Designing a minibinder against 4-carboxymuconolactone decarboxylase

The target, a 4-carboxymuconolactone decarboxylase from Pseudomonadota, had this sequence: MKIIETLDEKTIKLMKSFNNDILRRLEEDLYPIAPALVSRLVKNIYQDAYQREVLTIRERHIATISALVAMGGAERQLSFQSLAAYKLGFTRQDMEEILIQNSIFSGFTRAMNAAVIIDETWRKFQSGRDNEA

The 92-residue starting binder had this sequence: HHFFSFLFGGGGGSREDLEQQLAFIEREIRDMKEFIEMAKRRLARAEANAAKTGTKNAKERVAYLKDMLELGKELLELFKEEAAELKAALAA

The two are predicted to dock like this:
């Protein structure tokens, strides 16, 4: 059974708003290895957490980026979620504000590590948009 | 000293406050050494990409990484000086 067949339309639309290929990538890369885990992660993140209303999607994603910055060592996740932030409409300046906040409460070094990754994802996002035009 | 006391929420000066400040700065030193090595690897890749593509975007990435690497090296030396000051205060 494909993971898309277990999800409602609202959840599918939300996942695609983060990354156009997210369902294909999960189905092809991770689902064959860990189908139950993938199903639980997708439902917990996209069907539950990001559909809760006390925080807007933007506010929740700021919290997500901030947690990854403070944690450190989660480069692949930070890259994915930074690209998703740009697709959701975050500006480069929005990301700088998150970095400034974290430089105070997570330390300069964790913020600097994240800044290098966030700049790289901005450059990838810009290149993808330039190719489409 | 006062900058790192702010981060720990302490008034500063007590032995416990100084020990917490030292632990924090030692973490920053360790993490900054790792940052510098990561930035060097990313700079090398960015330079290769800029040489291959020649785009403004690729050249701006190189410049950004050079600036970040230089900043990291400067901060590492400042953190080492702060660590030395804290160690001296704890030895007194």
């Amino acid at each position: 059974m494909k993971i898309i067949e277990t999800l409602d339309e609202k959840t599918i639309k939300l996942m695609k708003s983060f990354n156009n290929d997210i369902l294909r990538r999960l189905e092809e890369d991770l689902y064959p290895i860990a189908p139950a885990l993938v199903s639980r992660l997708v439902k917990n993140i996209y069907q539950d957490a990001y559909q809760r209303e006390v925080l807007t999607i933007r506010e929740r994603h700021i919290a997500t980026i901030s947690a990854l910055v403070a944690m450190g060592g989660a480069e692949r996740q930070l890259s994915f979620q930074s690209l998703a932030a740009y697709k959701l409409g975050f500006t480069r300046q929005d990301m700088e504000e998150i970095l400034i906040q974290n430089s105070i409460f997570s330390g300069f070094t964790r913020a600097m590590n994240a800044a290098v990754i966030i700049d790289e994802t901005w450059r990838k996002f810009q290149s993808g948009r330039d190719n489409e035009a | 000293h006062h900058f790192f006391s702010f981060l720990f929420g302490g008034g500063g000066g007590s032995r416990e406050d100084l020990e917490q400040q030292l632990a924090f700065i030692e973490r920053e030193i360790r993490d900054m050494k790792e940052f510098i090595e990561m930035a060097k690897r990313r700079l090398a890749r960015a330079e290769a990409n800029a040489a291959k593509t020649g785009t403004k975007n690729a050249k701006e990435r190189v410049a950004y990484l050079k600036d970040m690497l230089e900043l990291g090296k400067e901060l590492l030396e400042l953190f080492k000086e702060e660590a030395a000051e804290l160690k001296a205060a704890l030895a007194a």

The site was mostly helical and centred on target residues S103 to S127. It offered hydrophobic side chains (F108, M112, V116), polar ones (T109, N113) and charged ones (R110, D119, E120, R123). The binder faced it with an N-terminal loop and two helices. All structures and binding effects described here are computed estimates, which only experiments could confirm.

Each step altered the incumbent, the best design up to that point, and was compared with it. Changes are written in the binder's numbering.

Step 1. G72L, in helix 2, was expected to reduce affinity. The glycine had only grazed target M112, and with leucine the complex could not be modelled reliably. There may have been too little room for a branched side chain. The starting design remained the incumbent.

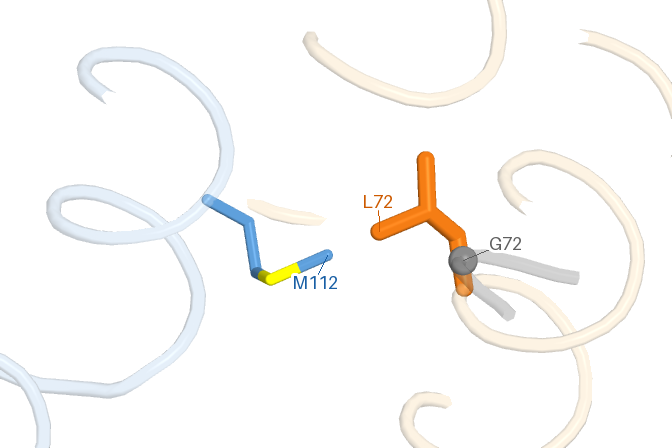
G72L near target M112, with the old side chain in gray, the new one in orange and target residues in blue. Here and below, any dashes link polar atoms that lie close in one sampled model; the text counts only contacts that most of the models share.

Step 2. D31E, in helix 1, was predicted to enhance affinity and was adopted. Like aspartate, glutamate lay against target T109 and formed a salt bridge with target R110. Binder E28 also gained a hydrogen bond to the backbone of target F108. The extra methylene perhaps preserved the ion pair while letting the helix settle more favorably.

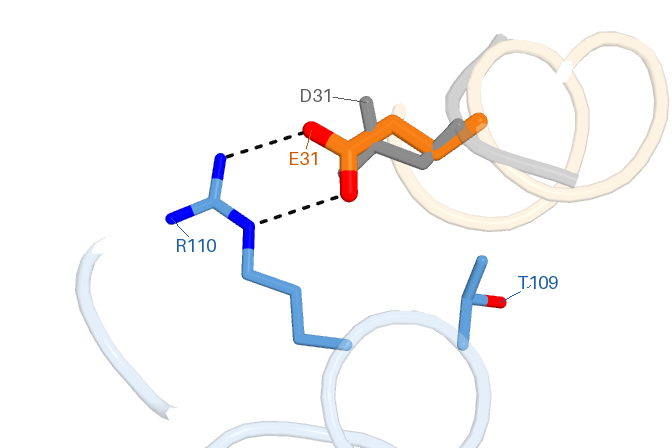
D31E beside target T109 and R110.

Step 3. With M32Q, in helix 1, expected affinity fell. Methionine had rested on target T109 and M112, whereas glutamine kept T109, hydrogen-bonding to it, but lost M112. The new polar bond apparently did not repay the lost hydrophobic contact, and M32 was retained.

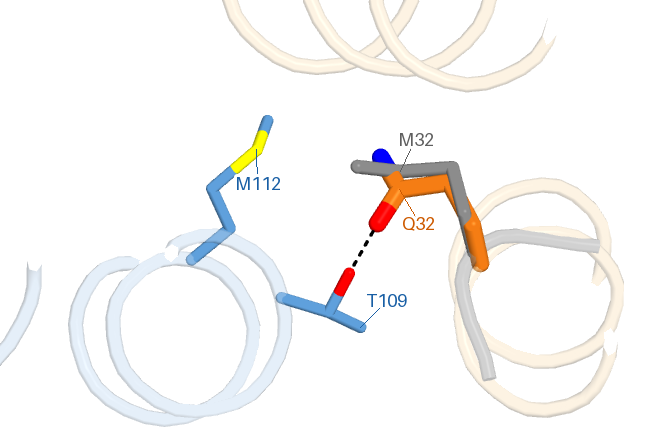
M32Q with target T109 and M112.

Step 4. E31P was expected to reduce affinity sharply and was discarded. Proline still touched target T109 but could not pair with R110. Binder R27 and E28 also lost their hydrogen bonds to the backbone of target S106 and F108, respectively. Proline lacks an amide hydrogen, so it probably disturbed the helix as well as removing the charge.

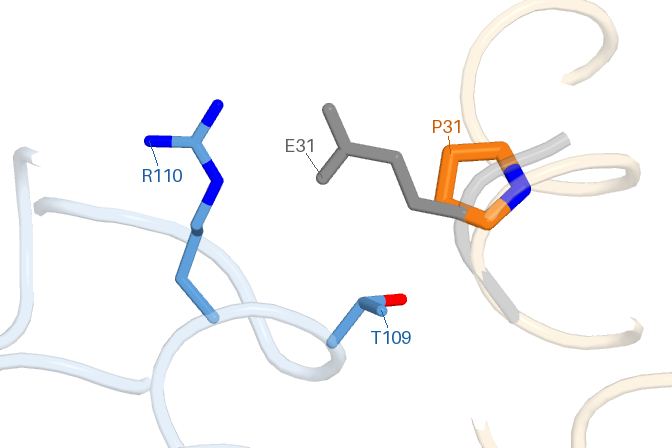
E31P next to target T109 and R110.

Step 5. F79L, in helix 2, lowered predicted affinity, so the incumbent stood. Phenylalanine had only brushed target F108 and T109, but leucine made no lasting contact at all, and binder R27 lost its bond to target S106. The larger ring may have supported this edge of the interface.

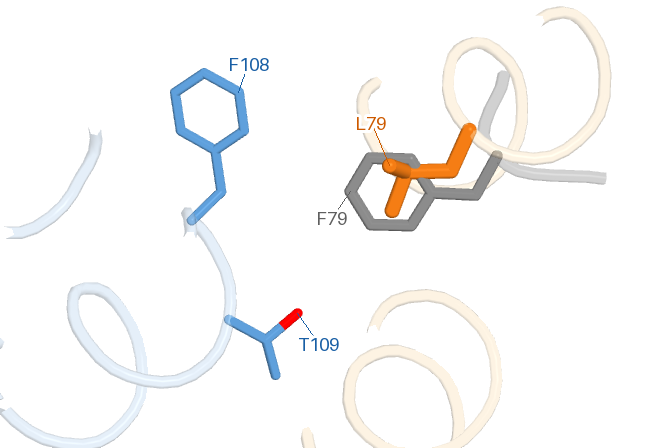
F79L near target F108 and T109.

Step 6. Y64F, in helix 2, was expected to enhance affinity and gave a new incumbent. Tyrosine had leaned on target D119, while phenylalanine also reached A115 and V116. Removing the hydroxyl plausibly let the ring sit closer to these nonpolar side chains. In the loop, binder F6 gained contact with target I104.

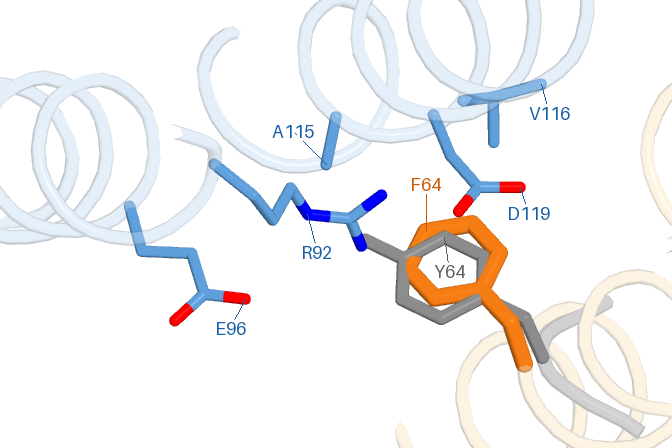
Y64F among target R92, A115, V116 and D119.

Step 7. Predicted affinity declined with F35V, in helix 1. The ring had spanned target M112, N113 and V116, but valine reached only N113, and binder F6, E28 and E31 lost packing too. Valine was probably too small to cover this central patch, and F35 stayed.

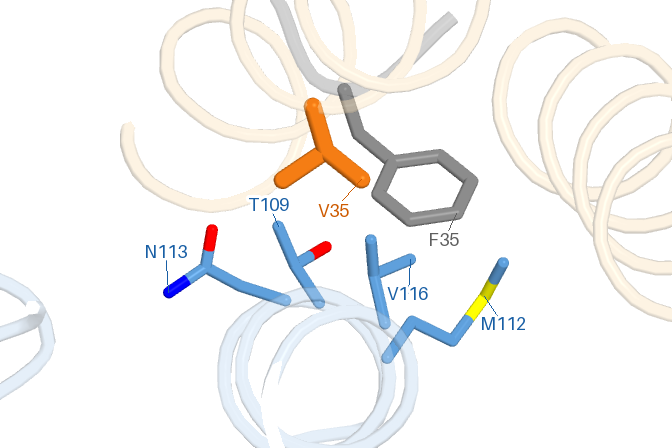
F35V facing target T109, M112, N113 and V116.

Step 8. F6L+E28K+E60R was expected to reduce affinity greatly and was rejected. No dependable binding arrangement emerged. Previously, F6 had touched target I104, E28 had hydrogen-bonded to target F108 and T109, and E60 had paired with target R123. Lysine cannot accept hydrogen bonds as glutamate does, and R60 could repel R123, but the effects could not be separated.

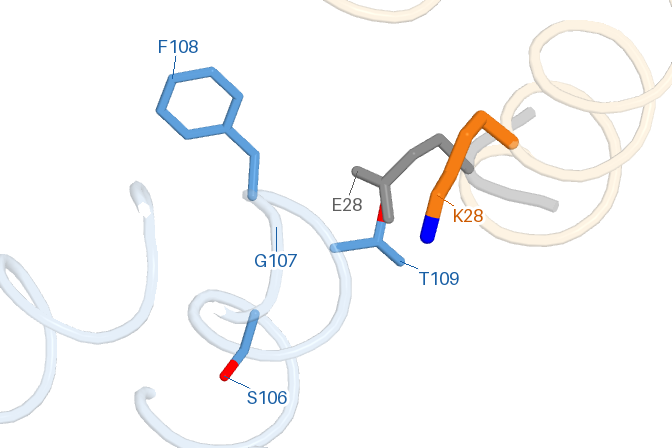
E28K beside target S106, G107, F108 and T109.

Step 9. E60D, in helix 2, left expected affinity essentially unchanged. The shorter acid kept the salt bridge to target R123, suggesting that either length would serve, and binder L7 picked up contact with target I104. The incumbent kept E60.

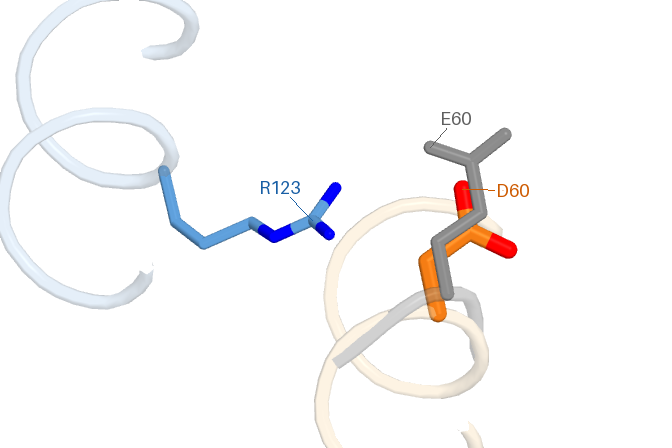
E60D opposite target R123.

Step 10. M68L, in helix 2, made little difference to predicted affinity and was not adopted. Leucine lay against target M112 as methionine had, although binder F64 lost contact with target V116. Either aliphatic side chain seemed adequate here.

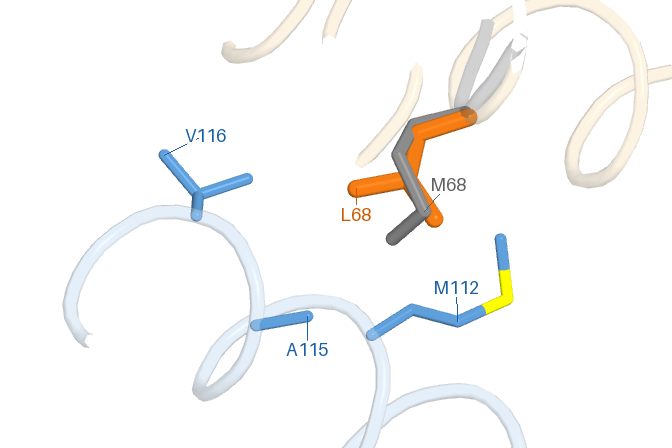
M68L with target M112, A115 and V116.

Step 11. E85D, late in helix 2, was predicted to be neutral, and the incumbent stood. Neither acid made lasting contact with the target. In the loop, binder F4 replaced F6 against target I104.

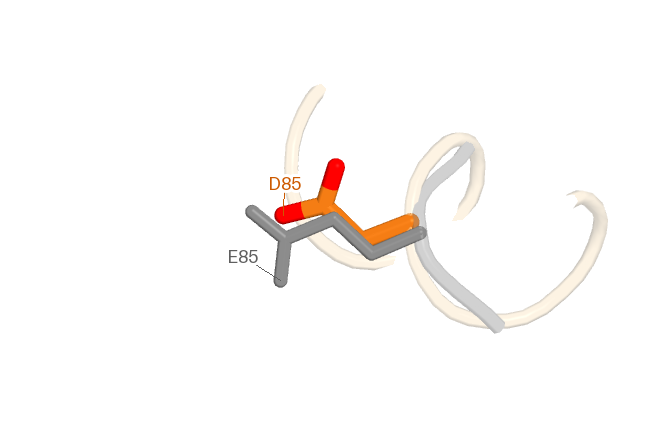
E85D, with no target residue close enough to be drawn.

Step 12. E28D, in helix 1, was expected to reduce affinity and was set aside. Glutamate had lain over target G107, hydrogen-bonding to T109 and to the backbone of F108 and T109. Aspartate merely grazed T109, and binder R27, E31 and M32 also lost contacts. The charge was the same, so the likely cause was insufficient reach.

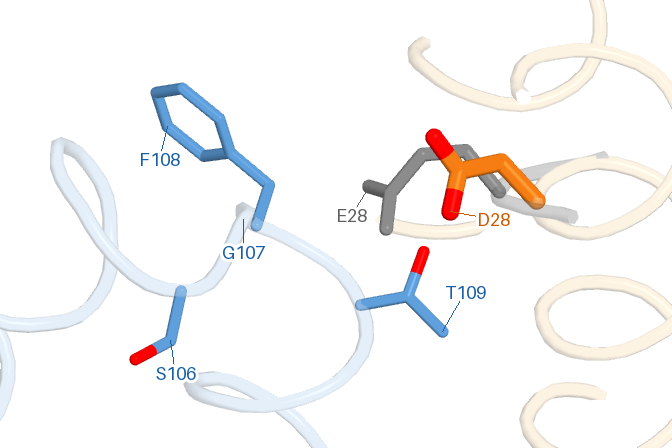
E28D near target S106, G107, F108 and T109.

Step 13. A large drop in predicted affinity followed F64K+L71M+F79L, all in helix 2, and the incumbent was kept. The original residues had covered target A115, V116 and D119 (from F64), M112 (from L71) and F108 (from F79). The variant could not be placed reliably on the target. Lysine seemed ill suited to nonpolar packing, and F79L had been unfavorable alone, but neither could be assigned the whole loss.

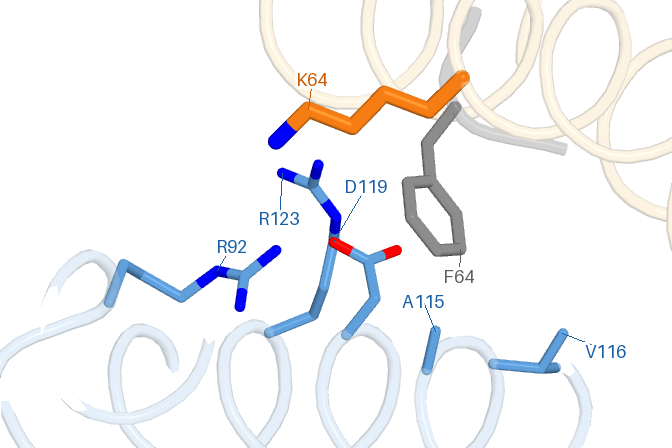
F64K among target R92, A115, V116, D119 and R123.

Step 14. E28Q+L71Y+L75R was expected to reduce affinity severely and was dropped. Q28 kept contact with target G107 and T109 but lacked glutamate's bonds to the backbone of F108 and T109. Y71 and R75 still touched target M112 and F108, respectively, while binder F6 left target I104. Placing polar groups where leucines had packed may have added to the cost, though no change was isolated.

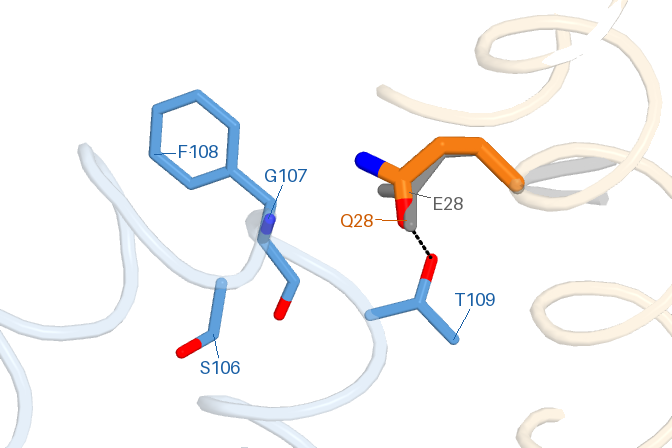
E28Q beside target S106, G107, F108 and T109.

Step 15. F79Y reduced expected affinity, so phenylalanine stayed. In this incumbent F79 rested on target F108, whereas tyrosine only skimmed F108 and T109, and binder F6, E28 and M32 lost packing. Together with F79L, this suggested a close fit that suited neither a smaller side chain nor an added hydroxyl.

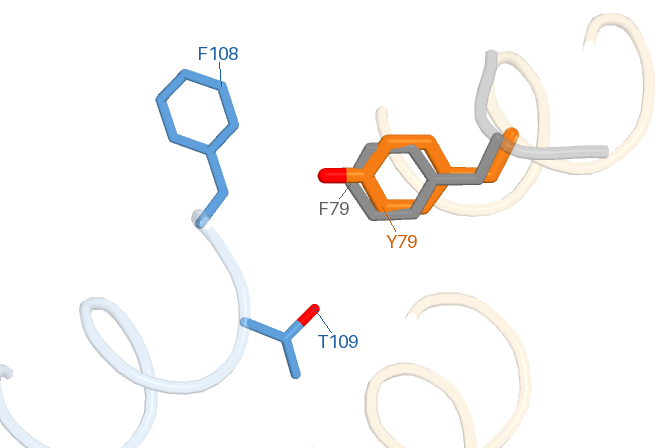
F79Y near target F108 and T109.

Step 16. F4Y+E60D+K87R was expected to enhance affinity, and all three changes entered the incumbent. In the loop, F4 had touched target F108; tyrosine kept that contact, added G107 and hydrogen-bonded to the F108 backbone. Binder F3, F6 and R27 gained packing on target F108, F105 and R110, respectively. Meanwhile, D60 lost the salt bridge to target R123, binder N57 lost its bond to the R123 backbone, and position 87 stayed clear of the target. Better anchoring of the loop was a plausible explanation, but F4Y was not tested alone.

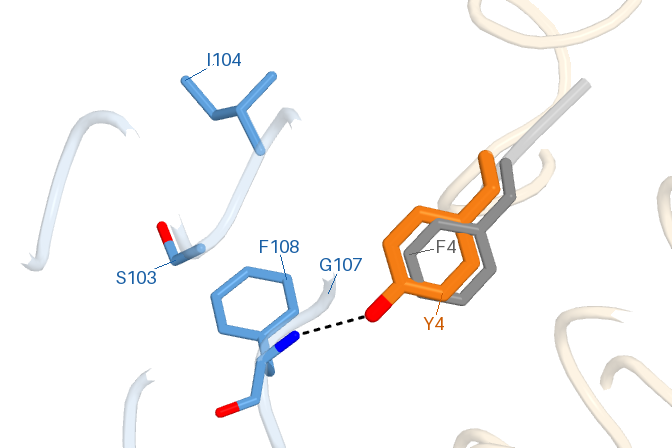
F4Y with target S103, I104, G107 and F108.

Step 17. Predicted affinity fell steeply with F24Q+M32F+D60S, which was rejected. In helix 1, Q24 gave up phenylalanine's contact with target G107, and F32 lay on target F108 and T109, leaving M112. S60 hydrogen-bonded to target R123, but binder F6 and R27 lost their hold on target I104 to S106. The lost packing may have outweighed the new contacts, though the changes could not be judged separately.

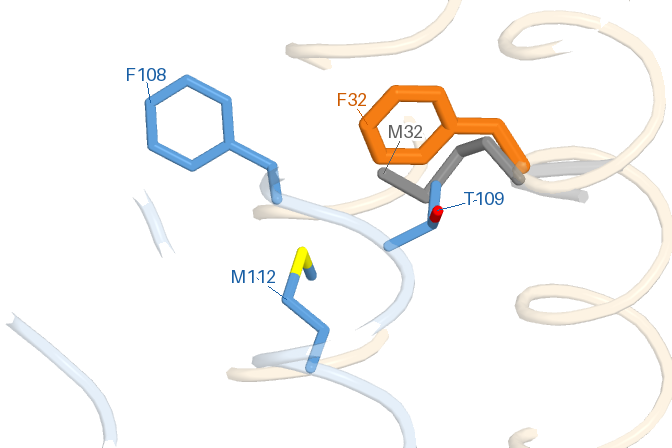
M32F facing target F108, T109 and M112.

Step 18. D60E was expected to leave affinity about the same, and the incumbent kept D60. Glutamate restored the salt bridge to target R123, and binder N57 regained its bond to that residue's backbone. These contacts evidently added little, perhaps because water competes for them at the rim of the interface.

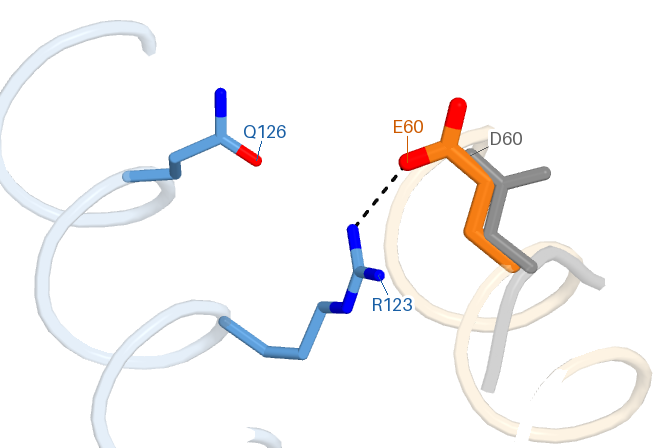
D60E near target R123 and Q126.

The best design overall came from step 16 and carried F4Y+D31E+E60D+Y64F+K87R. Its interface was modelled with confidence, and it was expected to have much higher affinity than the starting binder.

Its sequence was: HHFYSFLFGGGGGSREDLEQQLAFIEREIREMKEFIEMAKRRLARAEANAAKTGTKNAKDRVAFLKDMLELGKELLELFKEEAAELRAALAA

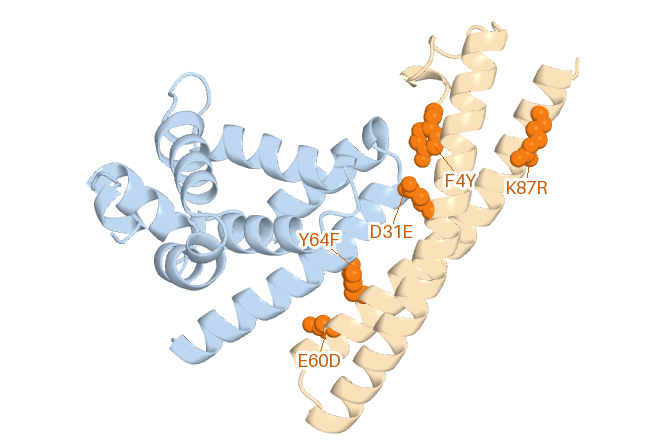
The final complex, with the target in pale blue, the binder in pale orange and side chains that differ from the start as orange spheres.

The predictions favored a hydrophobic binder face over target M112, A115 and V116, with methionine at 32, phenylalanine at 35 and 64, and methionine or leucine at 68. Binder L65 and L71 completed that face, while L75 and F79 covered target F108. Beside it, glutamate was preferred at 28, to reach the target backbone at F108 and T109, and at 31, to pair with target R110. The aromatic loop, including Y4, covered target I104 to F108. Binder R42 and R61 formed salt bridges with target E75 and D119, although neither was varied. Positions 60 and 85 accepted either acid.

The predictions argued against leucine in place of G72, proline at 31, shorter side chains at 28, 35 or 79, and added polar groups at 32, 64 or 79.